# Side-chain preferences of a minibinder for a GntR family regulator

A tyrosine stands out among the aliphatic and polar side chains on a helical face of the target, a GntR family transcriptional regulator from Anaerococcus. A helical minibinder of 93 residues is modelled against this face. Every structure and outcome described here is a prediction, and none rests on a binding measurement.

Target sequence: MEDRSVNNEIRNFVAKNIINNFLKNGDKFYDKEFLINKFRVNPSYVDKTYQRLLDEDLIEAKSDYYYMKIDENKRNALIVEFANGYLNEFLKNMNSIGITNEGVYDFVSLRMNANG

Starting binder sequence: GAADRAADVALSPDAQGFILRMMGMILLLSRLARYQSAKKIIGLVQPFKKSARKLYDELVAERPEEAPNLRRLYDKNTRHLTAIENAGKRRLQ

That tyrosine, Tyr105, lies against Leu20 and Met23 of binder helix 2, a helix that also reaches target Leu87 and Met112. Binder helix 3 covers target Asn76, Ile79 and Val80, while helix 1 pairs its Arg5 with target Glu102. Each step mutates the current lead, meaning the best design so far, and is judged against it.

## The helical core and its charged rim

Step 1 changes serine 30 to arginine, and the variant is superior by the score. This helix 2 serine has no stable contact with the target, whereas the longer arginine grazes target Met112. So light a touch does not fully explain the gain. Arg30 is carried forward.

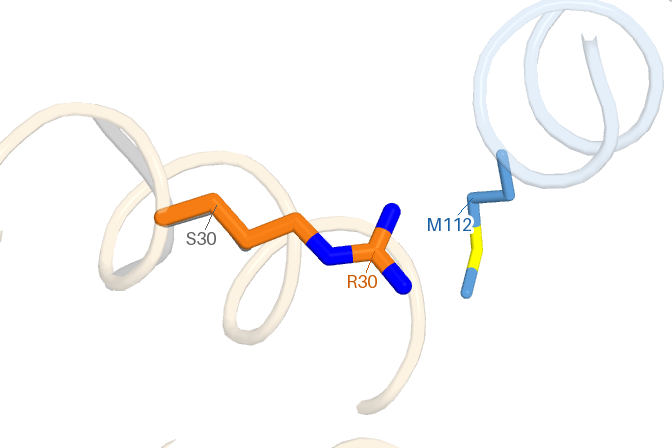
Serine 30 to arginine near target Met112, with the old side chain in gray, the new one in orange and target residues in blue. Here and below, any dashes link polar atoms that lie close in one sampled model; a bond that most other predictions lack is treated as absent in the text.

In step 2, leucine 44 to tyrosine comes out behind in the prediction. Both side chains rest on target Asn76, Ile79 and Val80, and the variant even adds contacts elsewhere, including binder Pro47 with target Ala77. The contacts do not account for the loss, though a rigid ring may fit this helix 3 site less well than leucine, which stays.

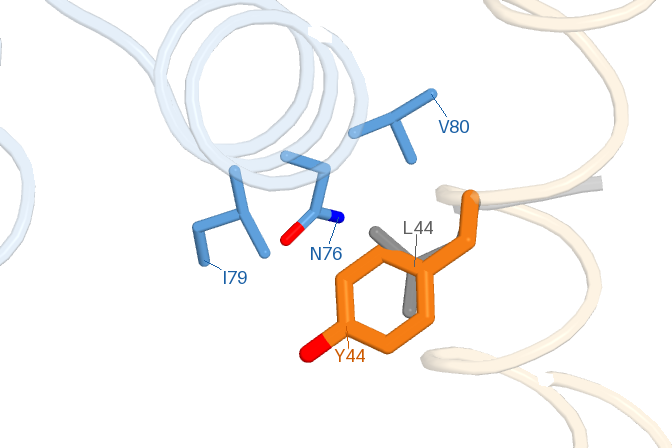
Leucine 44 to tyrosine beside target Asn76, Ile79 and Val80.

Step 3 combines leucine 27 to valine, arginine 30 to glutamate and phenylalanine 48 to tryptophan, and is far inferior by the score. In the current lead, Leu27 and, more faintly, Arg30 touch target Met112, while Phe48 covers target Val80. The variant cannot be placed reliably on the target and is dropped. Shorter reach, reversed charge or added bulk could each be responsible.

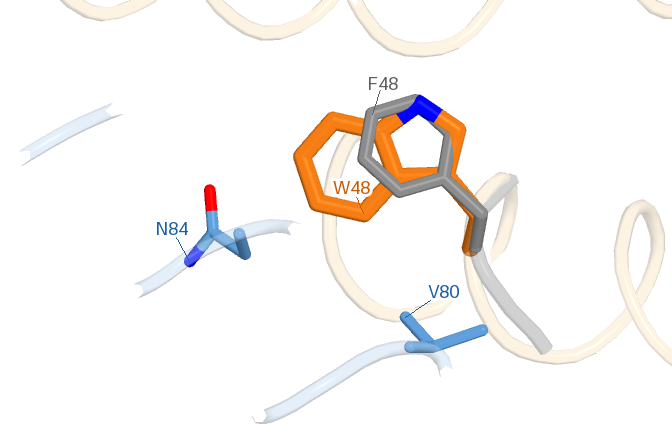
Phenylalanine 48 to tryptophan with target Val80 and Asn84.

Leucine 20 to arginine, in step 4, is expected to reduce affinity sharply. The leucine nestles among target Leu91, Asn101, Val104 and Tyr105, and with arginine no dependable binding mode emerges. The likely cause is the cost of burying a long, charged side chain in a mostly nonpolar pocket. Leu20 is retained.

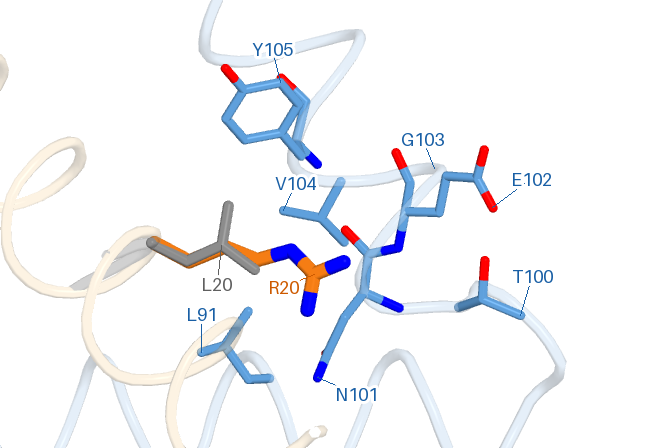
Leucine 20 to arginine, overlaid on the earlier design's pose, among target residues including Leu91, Asn101, Val104 and Tyr105.

Step 5 mutates lysine 39 to glutamate and falls far behind in the prediction. Neither residue holds a contact with the target from this helix 3 position, so direct interactions offer no explanation. Repulsion from nearby target Glu72 is one possibility, and an effect on the binder's own fold is another. The lysine stays.

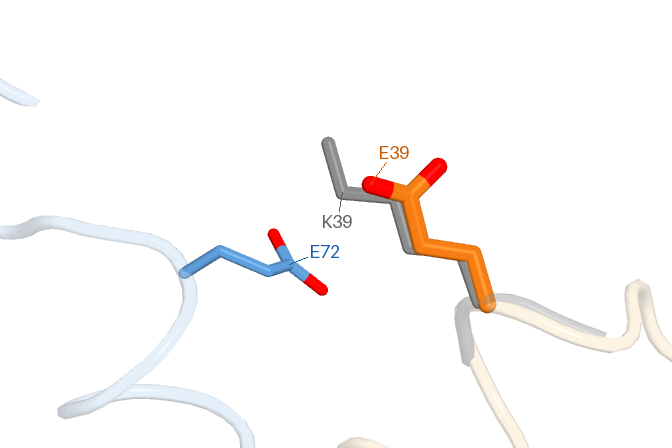
Lysine 39 to glutamate, shown with target Glu72.

## Helix 1 and the surface around target Tyr105

With arginine 5 to glycine, step 6 is inferior by the score. In the current lead, Arg5 forms its salt bridge with target Asp106, and glycine offers nothing in its place. The missing charge pair probably contributes, as may glycine's tendency to loosen a helix. The mutation is not kept.

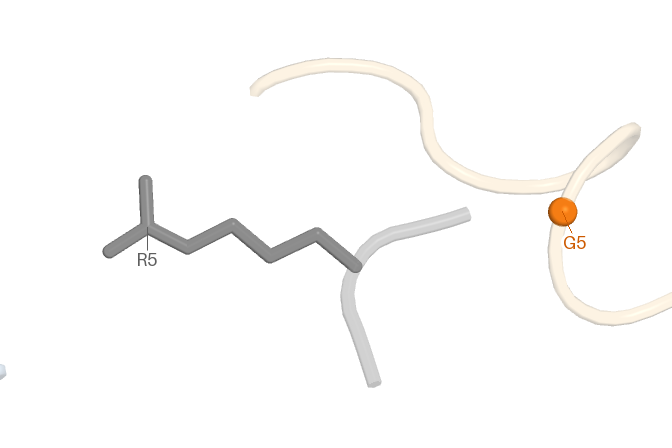
Arginine 5 to glycine, with the old binder overlaid on the new pose and no target residue near enough to draw.

Step 7, aspartate 8 to phenylalanine, is expected to enhance affinity greatly. The aspartate has no lasting partner on the target, but the ring lies against target Asn101 and Tyr105. Binder Arg5 also settles onto that tyrosine, and Arg30 gains a hydrogen bond to the backbone of target Gly116. Phenylalanine plausibly helps by burying more of the tyrosine while removing a negative charge near an acidic patch. This variant becomes the current lead.

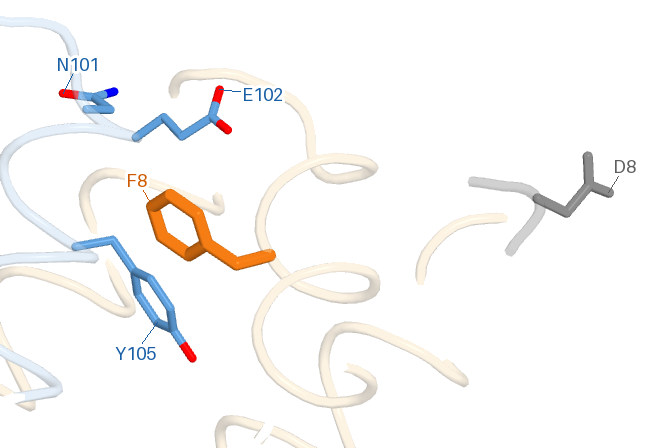
Aspartate 8 to phenylalanine with target Asn101, Glu102 and Tyr105, the old binder overlaid on the new pose.

## In and around the helix 2 and helix 3 contacts

Step 8 introduces arginine 21 to lysine, isoleucine 26 to histidine and phenylalanine 48 to valine, and is level by the score. Lys21 still touches target Asn88 but lacks arginine's hydrogen bonds to Asn84 and Asn88 and its contact with Leu87. His26 and Val48 keep their predecessors' target partners, Met112 and Val80. New contacts, such as binder Pro47 with target Val80, may offset the losses. The current lead stands.

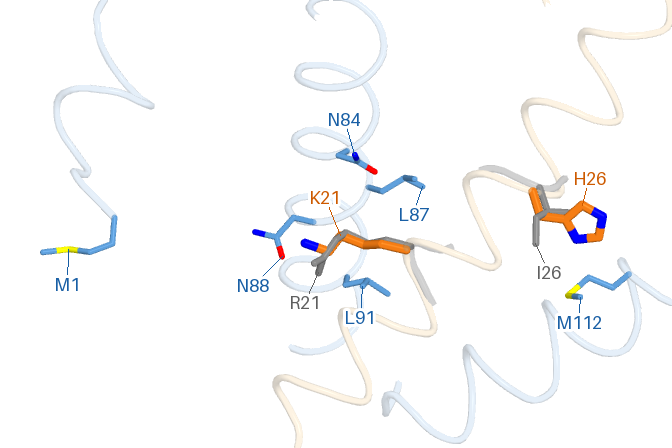
Arginine 21 to lysine and isoleucine 26 to histidine, with target residues including Asn84, Leu87, Asn88 and Met112.

Phenylalanine 48 to tyrosine, in step 9, leaves predicted affinity about the same. Either ring covers target Val80, and the hydroxyl finds no hydrogen-bond partner on the target, which suggests that the nonpolar portion does the work. The mutation is not adopted at this step.

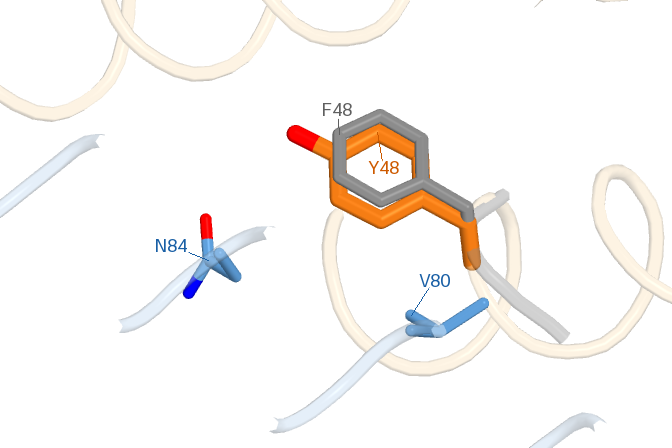
Phenylalanine 48 to tyrosine beside target Val80 and Asn84.

In step 10, proline 13 to leucine comes out even in the prediction. Both residues only brush target Asn101 from the beginning of helix 2, apparently too far out for a larger side chain to matter. Pro13 remains.

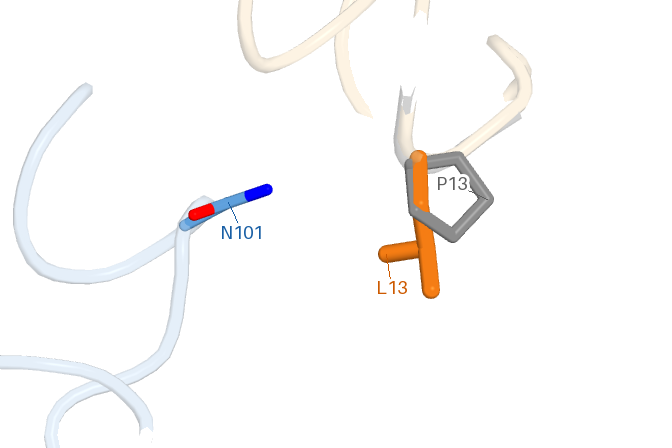
Proline 13 to leucine near target Asn101.

Step 11 joins phenylalanine 8 to tyrosine, leucine 20 to methionine and arginine 21 to alanine, and is expected to reduce affinity severely. The original residues together cover the target from Asn84 to Leu91 and around Tyr105, whereas the variant has no trustworthy placement. Disturbing the pocket while removing arginine's hydrogen bonds may be too much at once, but no single mutation can be blamed. None is kept.

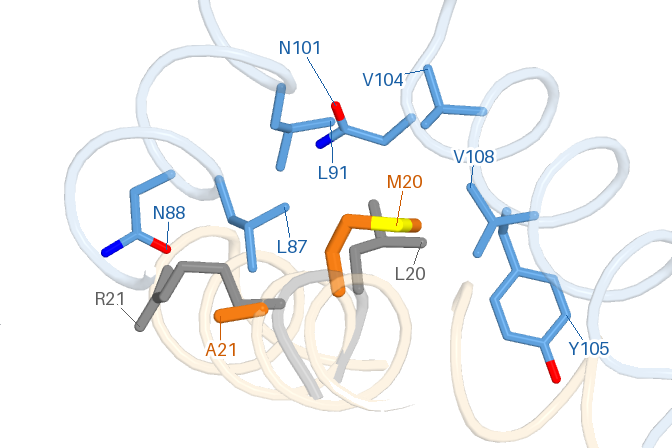
Leucine 20 to methionine and arginine 21 to alanine, with target residues including Leu87, Asn88, Leu91 and Tyr105.

Step 12 changes glutamine 36 to arginine, with no appreciable effect on the score. Neither side chain engages the target from this loop. The bond from binder Arg30 to target Gly116 disappears without evident cost, so it is probably dispensable. The current lead is unchanged.

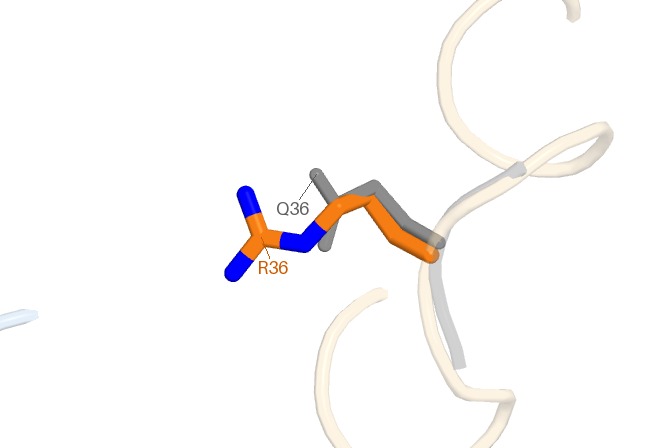
Glutamine 36 to arginine, with no target residue close enough to show.

Leucine 44 to asparagine makes step 13 far inferior by the score. Where leucine sits against target Asn76, Ile79 and Val80, asparagine merely skims Asn76 and Val80. A small polar amide seems a poor cover for this largely nonpolar patch. Together with step 2, this points to a preference for a medium-sized aliphatic residue, and Leu44 stays.

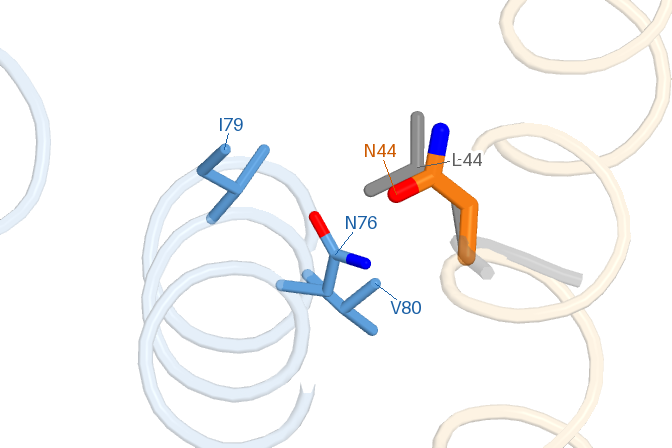
Leucine 44 to asparagine with target Asn76, Ile79 and Val80.

Step 14 brings glutamine 16 to lysine, glutamine 46 to arginine and lysine 54 to arginine, and roughly ties with the current lead. Lys16 still lies against target Asn101 but trades the hydrogen bond to it for a salt bridge with Glu102, perhaps an even exchange. Binder positions 46 and 54 make no persistent target contact before or after. The set is not carried forward.

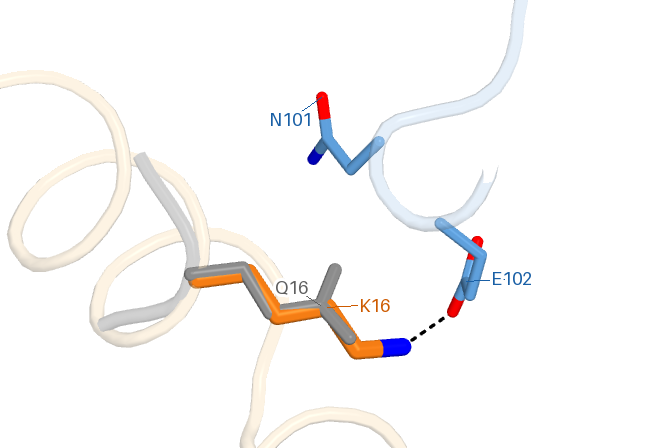
Glutamine 16 to lysine beside target Asn101 and Glu102.

In step 15, methionine 23 to tyrosine, glycine 24 to methionine and methionine 25 to leucine together leave expected affinity essentially unchanged. Met24 reaches target Leu87, Phe90 and Leu91, where glycine scarcely met Leu87. However, Tyr23 loses target Ser109, Leu25 loses target Ala83, and binder Arg21 gives up its hydrogen bond to target Asn84. Gains and losses may cancel, and the current lead stands.

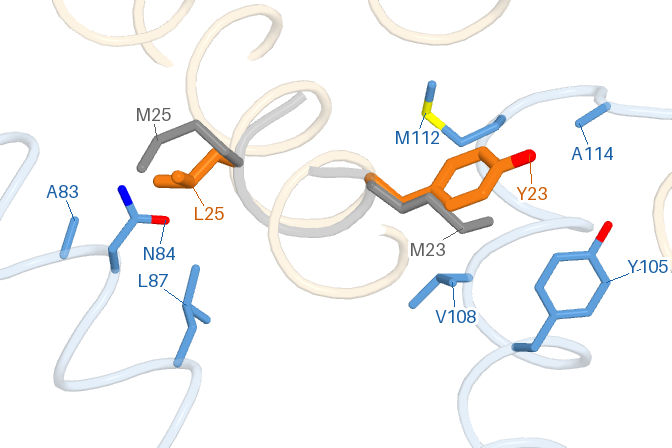
Methionine 23 to tyrosine and methionine 25 to leucine, with target residues including Ala83, Leu87, Tyr105, Val108 and Met112.

Step 16, leucine 20 to isoleucine, is neither superior nor inferior by the score. The isomer meets the same target residues, Leu91, Asn101, Val104 and Tyr105. Set beside step 4, this suggests that the pocket tolerates altered branching far more readily than a long, charged side chain. Leucine is kept.

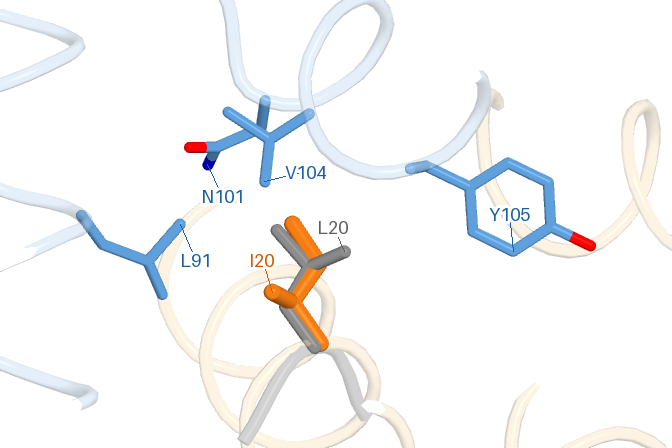
Leucine 20 to isoleucine among target Leu91, Asn101, Val104 and Tyr105.

## The flanks at target Met112 and Val80

Asparagine 77 to leucine, in step 17, comes out level in the prediction. On binder helix 4, leucine turns a glancing contact with target Met112 into closer packing. Helix 2 already covers that methionine, which may leave little to gain. The mutation is set aside.

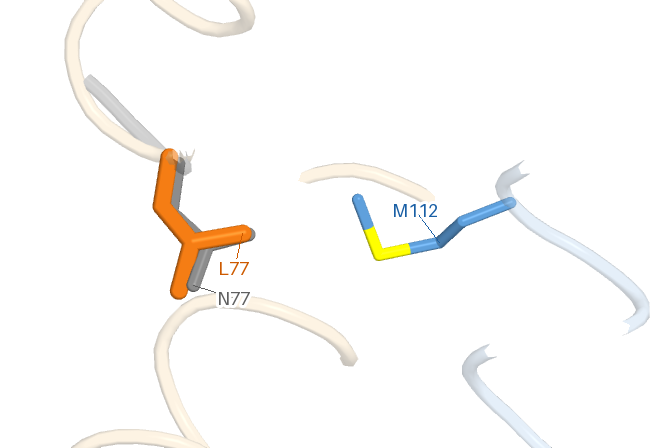
Asparagine 77 to leucine beside target Met112.

Step 18 combines proline 47 to alanine, phenylalanine 48 to tyrosine and serine 51 to leucine, and comes out ahead in the prediction. Pro47 and Ser51 hardly reach the target, whereas Ala47 rests on target Asn76 and Val80, and Leu51 on Val80 and Asn84. Tyr48 keeps the ring contact with that valine. Fuller nonpolar coverage and a more regular helix without proline are plausible causes. Tyr48 alone is neutral in step 9, which points toward the other mutations without separating them. All three enter the current lead.

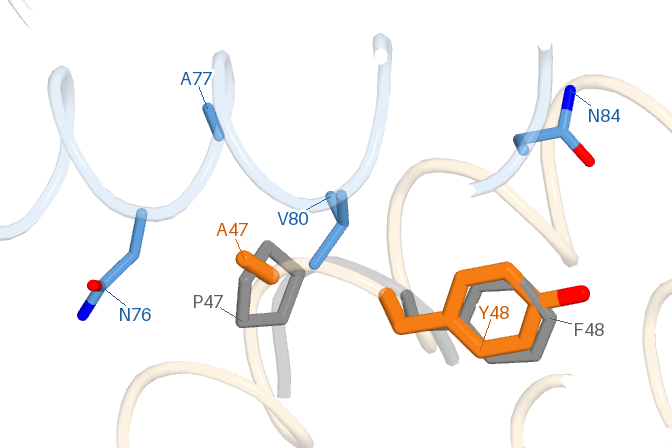
Proline 47 to alanine and phenylalanine 48 to tyrosine, with target Asn76, Ala77, Val80 and Asn84.

In step 19, lysine 40 to glutamine is expected to leave affinity much as it is. The lysine forms a salt bridge with target Glu72 but also sits near the like charge of target Arg75. Glutamine sheds both interactions, which may balance, and preserves the hydrogen bond to target Asn76. Lys40 remains.

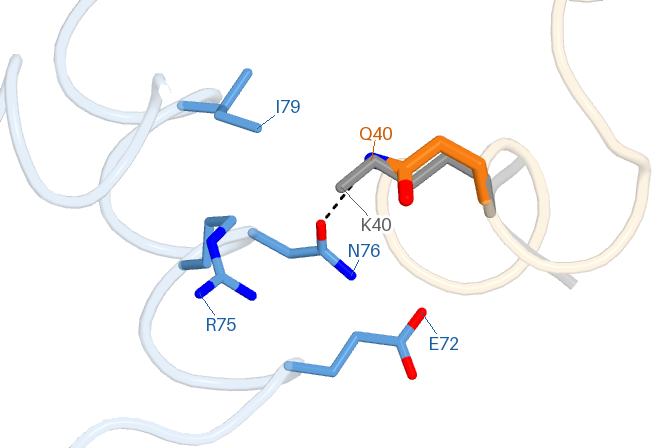
Lysine 40 to glutamine with target Glu72, Arg75, Asn76 and Ile79.

## The interface as a whole

The best design is that of step 18, which differs from the start by Phe8, Arg30, Ala47, Tyr48 and Leu51. It is far superior to the starting binder by the score, and its interface is predicted with confidence.

Final binder sequence: GAADRAAFVALSPDAQGFILRMMGMILLLRRLARYQSAKKIIGLVQAYKKLARKLYDELVAERPEEAPNLRRLYDKNTRHLTAIENAGKRRLQ

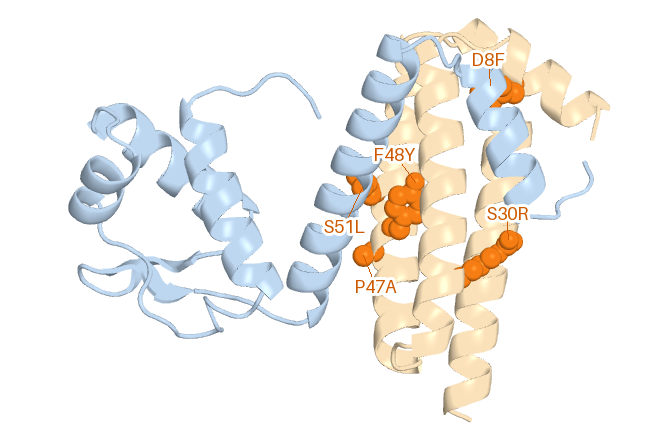
The final complex, with the target in pale blue, the binder in pale orange and side chains that differ from the start as orange spheres.

The predictions favor broad nonpolar coverage of this target. Around target Tyr105, that means phenylalanine at binder position 8 and leucine or isoleucine at 20, with Met23, Ile26 and Leu27 extending the surface to target Met112. Around target Val80, it means leucine at 44 and, as a set, alanine at 47, an aromatic ring at 48 and leucine at 51. At the rim, the predictions prefer arginine at 5 and 30 and lysine at 39, while positions 16 and 40 accept either glutamine or lysine. Binder Arg21 supplies hydrogen bonds to target Asn84 and Asn88, although lysine is tolerated there in one combination.

The predictions disfavor arginine at 20, asparagine or tyrosine at 44, glutamate at 39 and glycine at 5. They also weigh heavily against Val27, Glu30 and Trp48 together, and against Tyr8, Met20 and Ala21 together, although neither result singles out one binder residue.